Side-chain substitutions in a nanobody against an HxlR family regulator

An arginine on a strand is the landmark of this site, which also takes in a helical surface and a proline-rich loop. The target is a bacterial transcriptional regulator of the HxlR family, and the binder is a nanobody of 123 residues. All structures and binding outcomes here are computed, and none has been measured.

Target sequence: MRGKDGTFTEPGHRLVTDHSHQSRGDLFDPACPTRQLLDRLGGKWTSMAVKVLGDEHPGEVRFAELKRRMPGISQKMLAQTLRSLERDSLVDRRVEPTSPPKVHYRLTELGESLTEPIAALRDWAERHMARIDAAGQAWDAVRQGSEPRADA

Starting nanobody: QLQLQESGPGLVKPSETLSLTCTVSGGSLSDEFDGWSWIRQPPGKGLEWIGHIEADGTTAYNPSLENRVTISVDTSKNQFSLKLSSVTAADTAVYYCARMDGYNDSDDAFDYRGQGTLVTVSS

Modelled complex:
Amino acid sequence: MRGKDGTFTEPGHRLVTDHSHQSRGDLFDPACPTRQLLDRLGGKWTSMAVKVLGDEHPGEVRFAELKRRMPGISQKMLAQTLRSLERDSLVDRRVEPTSPPKVHYRLTELGESLTEPIAALRDWAERHMARIDAAGQAWDAVRQGSEPRADA
Amino acid sequence: QLQLQESGPGLVKPSETLSLTCTVSGGSLSDEFDGWSWIRQPPGKGLEWIGHIEADGTTAYNPSLENRVTISVDTSKNQFSLKLSSVTAADTAVYYCARMDGYNDSDDAFDYRGQGTLVTVSS
């Protein structure tokens, strides 16, 4: 079962017959890996889940603790997020066969490698989003209640 | 309100296949994020998880049983089923169906289980 055992289908180290690799970094190709990753990270819950699991790595985390540390997420959305991460081999799900079963989550090696790109994006946002917000507010104010009056 | 009801023969001969059906009412099997489980309790023993299925057919089975277990779903009838092959007296138990999310283990799985049905394996 792909994804559930932490196995990921690699593009491989330069598969010999893959001439399409020249277009992989092209953001104008809808199938490019960068667009696919950004689509996944554009959902706010994926990056939060990776952060929480990364902070606890190599320790495992139960569902309720993940939910508590991700304010505002519903149970359905967290389950969907974890299922997607497991499918993509970014998260290991370990089922302890008690009654009822206990389920434990941990980043795979690949999932752990994603923490650095996510942290870099978070760091950039922390440095710059206040400036971006202020610029947007100033722009909006000029077009609404602060629009310059015509000088007589 | 969600209700689960087990049905099937209460007596099965050794080496035959145990077959049970769970009928779900007050809820839908087609919700992609809900999971549906079979659990059993042998006489004088604790509960044993048998396996789990989701609406899309994704399954997971207890490793000790996986060679003999098939769980299937029929969303059009809002039912899911258990088949356990090559039964022996050790398979005598009360069998329960339950709603158990395979990802969310924070809920008590027994809050949404059926009343159980005794299946006796005897010649």

Numbering runs sequentially along each chain and follows no antibody scheme. Each design is built on, and compared with, the best one so far, called the reference.

Design 1. Engineered into the starting nanobody, F33Y and Y103F loosen predicted binding. In the reference, Phe33 of CDR1 rests on target Gln80. Tyr103 of CDR3 lies against target Ala79, Leu82, Arg83, Glu86, Arg93 and Tyr105, with a hydrogen bond to Glu86 and a backbone hydrogen bond to Tyr105. Phenylalanine has no hydroxyl to offer the glutamate, a plausible cost, but the variant cannot be placed reliably and either substitution could be responsible.

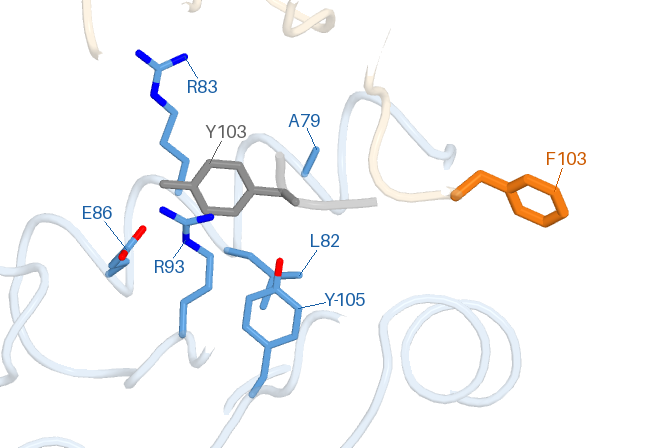
Y103F, laid onto the reference pose, with the old side chain gray, the new one orange and target residues, including Glu86, Arg93 and Tyr105, blue. Only one of the repeated predictions is pictured each time, with dashes for its possible hydrogen bonds; some don't hold up in repeat predictions, and the text doesn't count them.

Design 2. For Y103G alone, the predicted call is worse. Glycine removes both the ring that spans the target's helix and strands and the hydroxyl suited to target Glu86. No dependable pose emerges, so lost packing and a floppier CDR3 are inferences from chemistry.

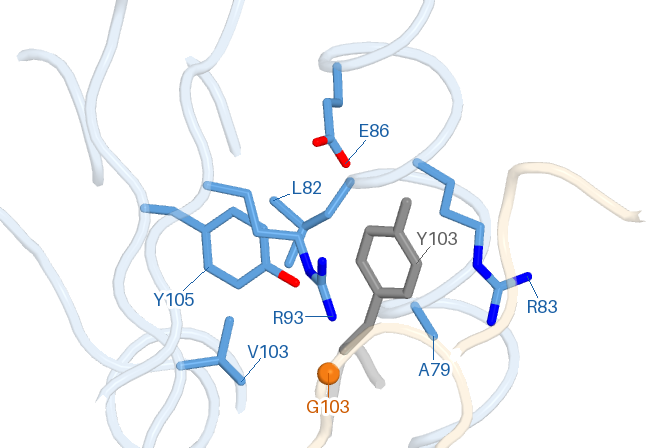
Y103G beside target Leu82, Arg83, Glu86, Arg93 and Tyr105.

Design 3. Incorporating T59D and N104V is expected to leave affinity about the same. Position 59 in CDR2 makes no lasting contact with either side chain. In CDR3, Asn104 touches target Phe63 and hydrogen-bonds to Gln75, whereas valine packs against both. Binder Trp49 also picks up target Pro97, and binder Asp105 picks up Phe63. Added packing may offset the lost bond, and neither substitution is kept.

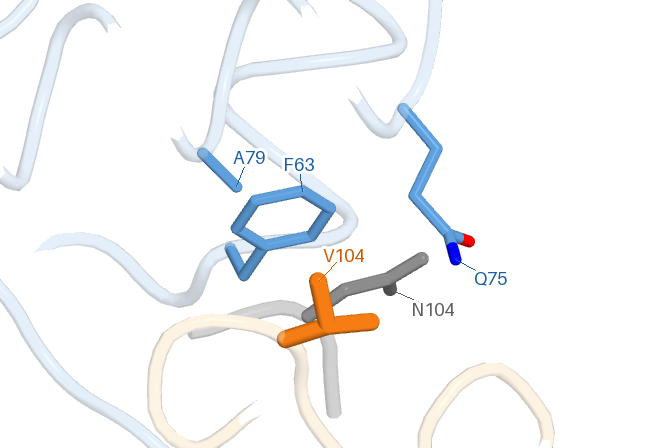
N104V beside target Phe63, Gln75 and Ala79.

Design 4. Built into the reference, D101L weakens modelled binding. Asp101 of CDR3 only grazes target Ala79, and the leucine variant has no trustworthy pose, so the contacts do not explain the loss. The aspartate may help to shape its own loop.

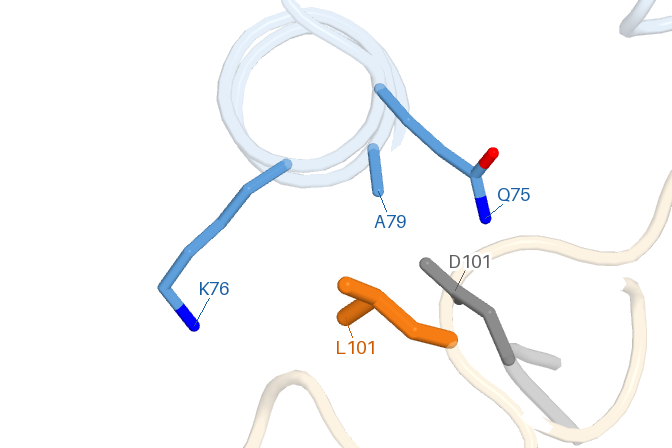
D101L near target Gln75, Lys76 and Ala79.

Design 5. For A60Y, the prediction is better binding. Ala60 of CDR2 has no steady hold on the target, while tyrosine hydrogen-bonds to target Arg93 and packs against Val95. A long ring with a polar tip seems well matched to a strand that displays a charged and a nonpolar side chain together. This design becomes the reference.

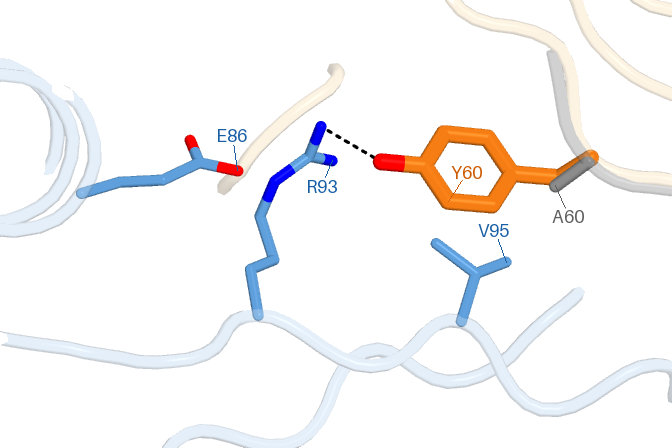
A60Y, with the earlier binder laid onto the new pose, beside target Glu86, Arg93 and Val95.

Design 6. Incorporating F33M and D105N is predicted to reduce affinity sharply. In the reference, binder Phe33 covers target Ala79, Gln80 and Arg83. Asp105 of CDR3 forms a salt bridge with target Arg62, lies against Lys102 and Val103, and hydrogen-bonds to the Val103 backbone. Asparagine keeps the size but lacks the charge for that bridge. The variant has no reliable pose, and the methionine may share the blame.

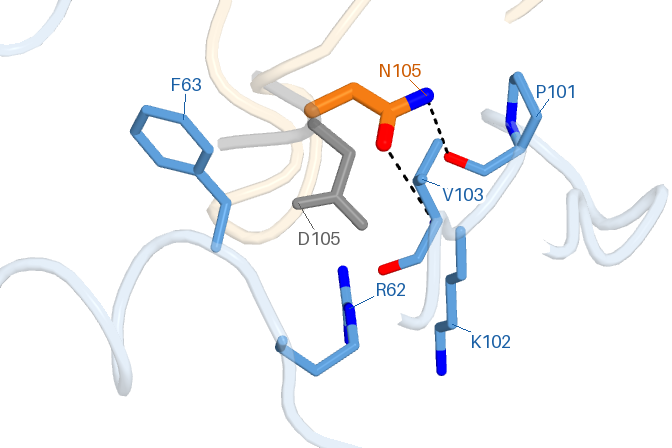
D105N beside target Arg62, Lys102 and Val103.

Design 7. Introduced into the reference, Y103W loosens computed binding. Tryptophan gives up the tyrosine's contacts, including the bond to target Glu86, and settles on target Val95, Pro101 and Val103. Its CDR3 neighbours lose contacts with target Arg93, Phe63 and Lys102. A new salt bridge from binder Glu54 to target Arg83 and a backbone hydrogen bond from binder Asp101 to target Gln75 apparently fail to compensate. The larger ring probably does not fit where tyrosine sits.

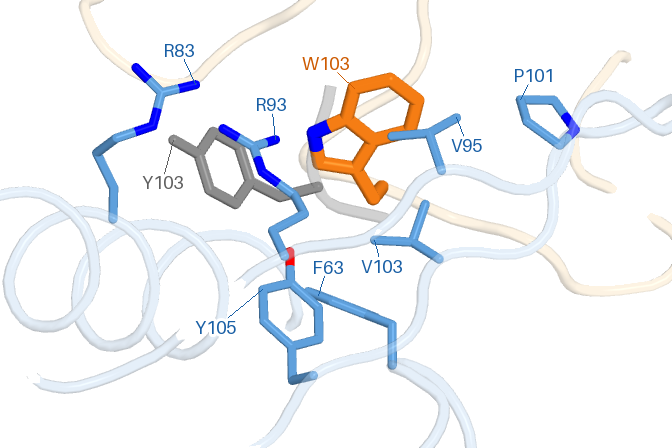
Y103W among target Arg93, Val95, Pro101, Val103 and Tyr105.

Design 8. For D105E with F110W, the computed verdict is far worse. Both substitutions enlarge CDR3 side chains that already touch the target: Asp105 pairs with target Arg62, and Phe110 lies on target Pro100 and Pro101. Either could crowd the interface, but no convincing pose is found and this design cannot separate them.

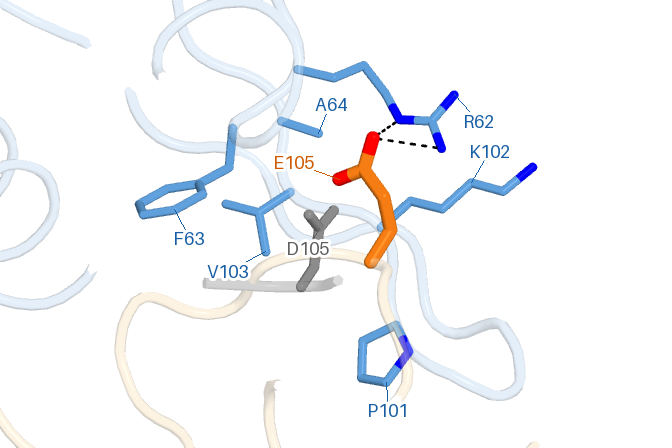
D105E, from the double substitution, beside target Arg62, Pro101, Lys102 and Val103.

Design 9. Incorporating D105E alone is expected to reduce affinity greatly, so it could account for the previous result without the tryptophan. Again the binder cannot be placed with confidence. Glutamate keeps the charge and adds one methylene, which suggests that reaching both target Arg62 and the Val103 backbone depends on the length of aspartate.

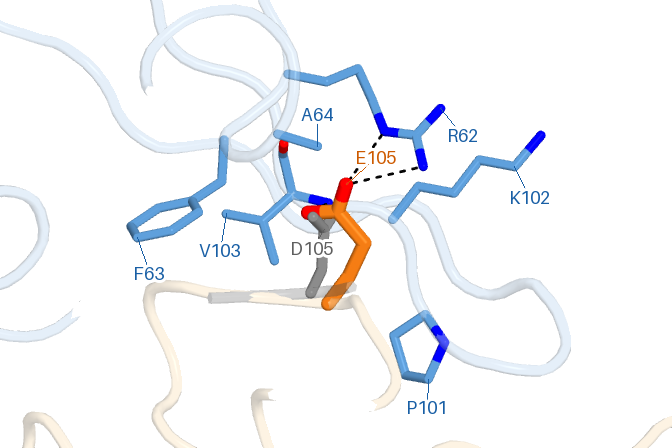
D105E alone, beside target Arg62, Phe63, Lys102 and Val103.

Design 10. Engineered into the reference, N104D and F110Y greatly weaken predicted binding. The first puts a charge where binder Asn104 meets target Phe63, and the second adds a hydroxyl to the ring lying on target Pro100 and Pro101. Burying polar groups can be costly, but with no reliable pose, the loss cannot be assigned to either.

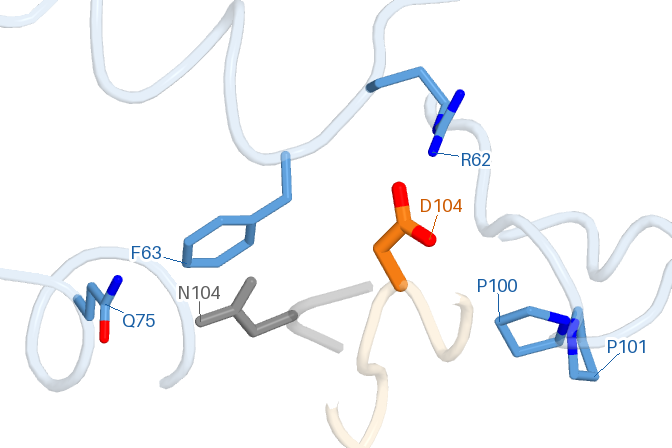
N104D, laid onto the reference pose, near target Arg62, Phe63 and Gln75.

Design 11. For F33D with F110Y, the predicted call is better. Binder position 33 trades packing on target Ala79, Gln80 and Arg83 for a salt bridge with Arg83. Binder Tyr110 stays on target Pro100 but no longer rests on Pro101. The new charge pair is an attractive explanation, although neither substitution is tested alone. Both pass into the reference.

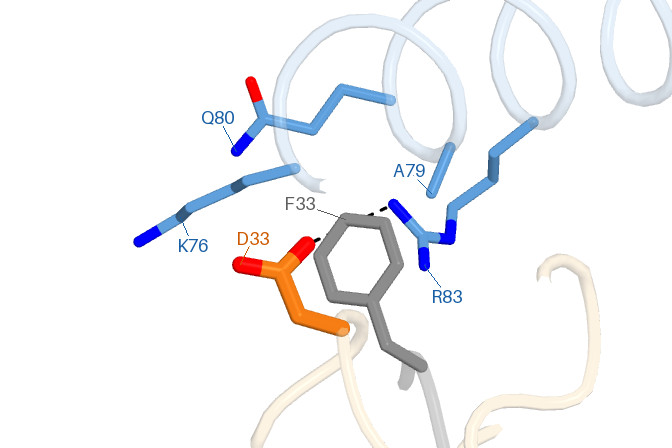
F33D beside target Lys76, Ala79, Gln80 and Arg83.

Design 12. Incorporating G102L is predicted to boost affinity. Gly102 of CDR3 offers only a backbone hydrogen bond to target Arg93. Leucine preserves that bond and adds packing against target Val95 and Pro101, probably covering nonpolar surface that glycine leaves open. The substitution is carried forward.

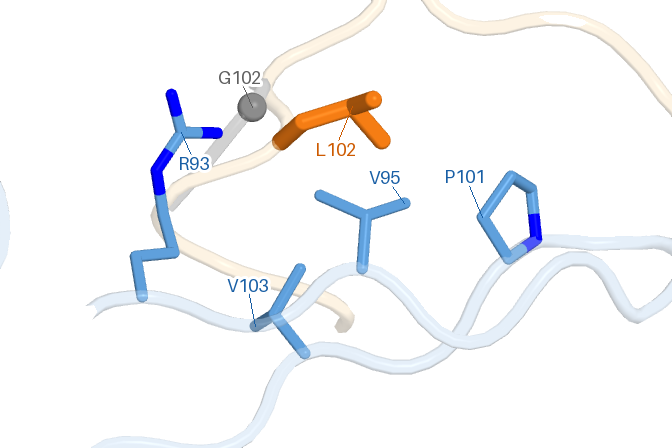
G102L among target Arg93, Val95, Pro101 and Val103.

Design 13. Placed in the new reference, D105Q loosens modelled binding severely. Glutamine still touches target Val103, but the salt bridge to Arg62 and the contact with Lys102 disappear, and its hydrogen bond moves from the backbone of target Val103 to that of Pro101. Binder Leu102 gains a contact with Val103. These replacements seem a poor exchange for a well-placed charge.

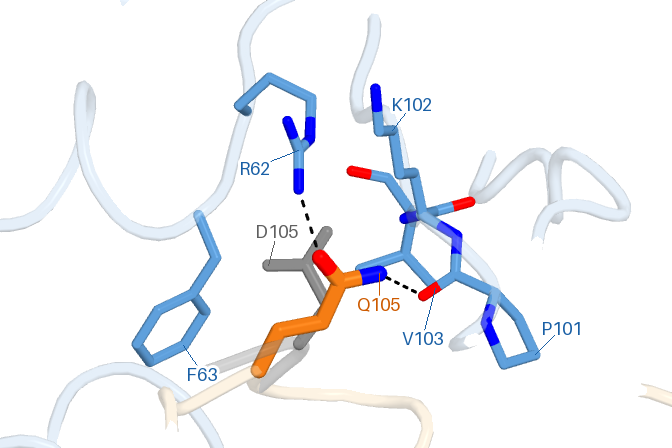
D105Q beside target Arg62, Pro101, Lys102 and Val103.

Design 14. For M100F, the prediction is far worse binding. Methionine and phenylalanine at this CDR3 position both lie against target Pro101, so the contacts leave the drop unexplained. A rigid ring may fit badly in a space to which flexible methionine can adapt.

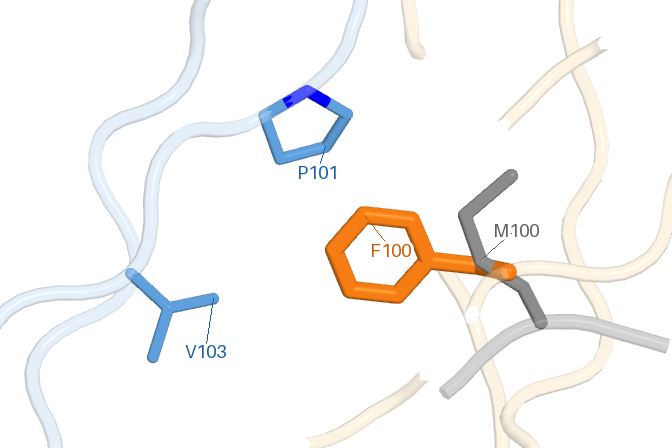
M100F near target Pro101 and Val103.

Design 15. Incorporating N104Y and D105M is expected to cut affinity steeply. Binder Tyr104 packs against target Phe63 and Gln75 without the asparagine's hydrogen bond. Binder Met105 touches target Pro101 and Val103 but makes neither the salt bridge nor the bond to the backbone. The single substitutions at binder position 105 make methionine the likelier cause, though the tyrosine may contribute.

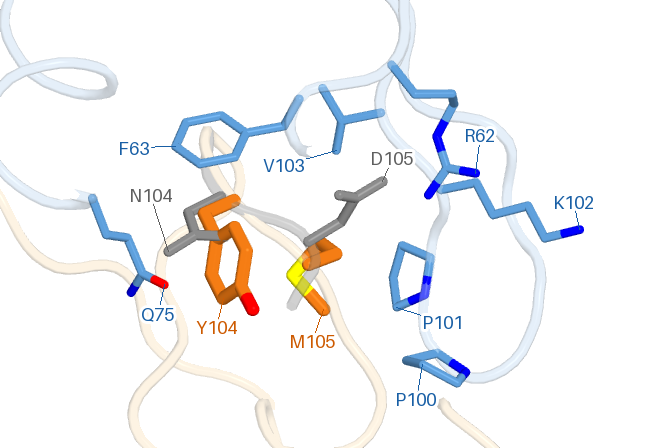
N104Y and D105M among target Arg62, Phe63, Gln75, Pro101 and Val103.

Design 16. Built into the reference, Y103E and D105F greatly loosen predicted binding. Binder Glu103 finds a salt bridge with target Arg93, a hydrogen bond to Tyr105 and contact with Phe63, but leaves Leu82, Arg83 and Glu86. Binder Phe105 merely brushes target Arg62, Pro101 and Lys102. Backbone hydrogen bonds from binder Glu32 and Leu102 also vanish, as does the packing of binder Asn104, suggesting that the pair unsettles the wider interface.

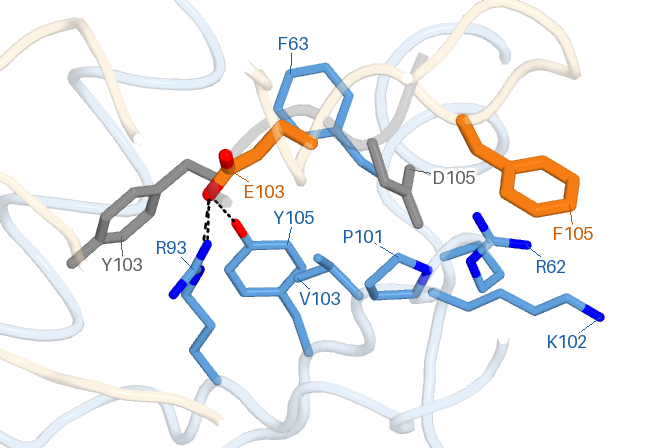
Y103E and D105F among target Arg62, Phe63, Arg93, Lys102 and Tyr105.

Design 17. For N104D alone, the computed call is little difference. Aspartate, close to asparagine in shape, keeps the packing on target Phe63 and the hydrogen bond to Gln75, and the reference stands. Both substitutions of design 10 have now appeared in designs that suffer no predicted loss, so that result may reflect their combination or the earlier background.

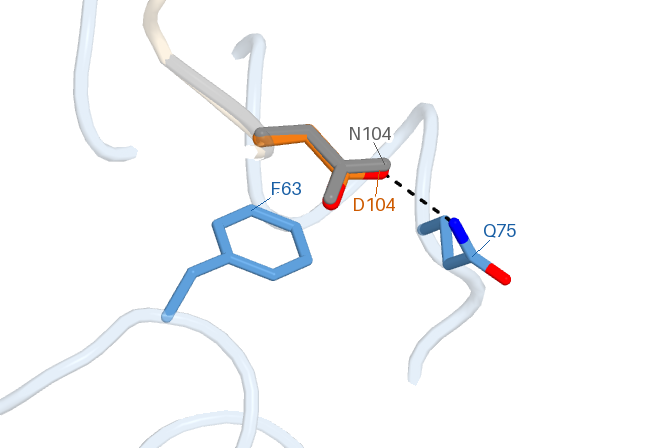
N104D beside target Phe63 and Gln75.

The best design overall is design 12, which carries F33D, A60Y, G102L and F110Y. Its predicted binding is far better than that of the start, and its interface is modelled with moderate confidence.

Final nanobody: QLQLQESGPGLVKPSETLSLTCTVSGGSLSDEDDGWSWIRQPPGKGLEWIGHIEADGTTYYNPSLENRVTISVDTSKNQFSLKLSSVTAADTAVYYCARMDLYNDSDDAYDYRGQGTLVTVSS

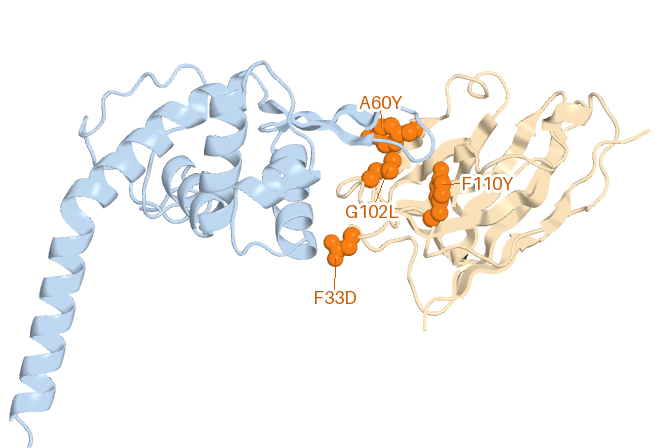
The final complex, with the target pale blue, the binder pale orange and the side chains that differ from the start as orange spheres.

The predictions favor a binder anchored through CDR3 by Tyr103 and Asp105. Binder position 103 suits a ring with a hydroxyl, spanning helix and strands and bonding to target Glu86. Binder position 105 suits a short acid that reaches target Arg62 and the Val103 backbone. Around these anchors, the predictions favor leucine at binder position 102 to cover target Val95 and Pro101, and tyrosine at 60 to engage target Arg93 and Val95. Aspartate at binder position 33, facing target Arg83, and tyrosine at 110, on target Pro100, are supported as a pair.

Binder position 104 appears more tolerant, accepting valine or aspartate in some backgrounds. The substitutions to avoid, on these predictions, are those that lengthen or neutralize binder Asp105, remove or enlarge the ring of binder Tyr103, or put phenylalanine in place of binder Met100 or leucine in place of binder Asp101.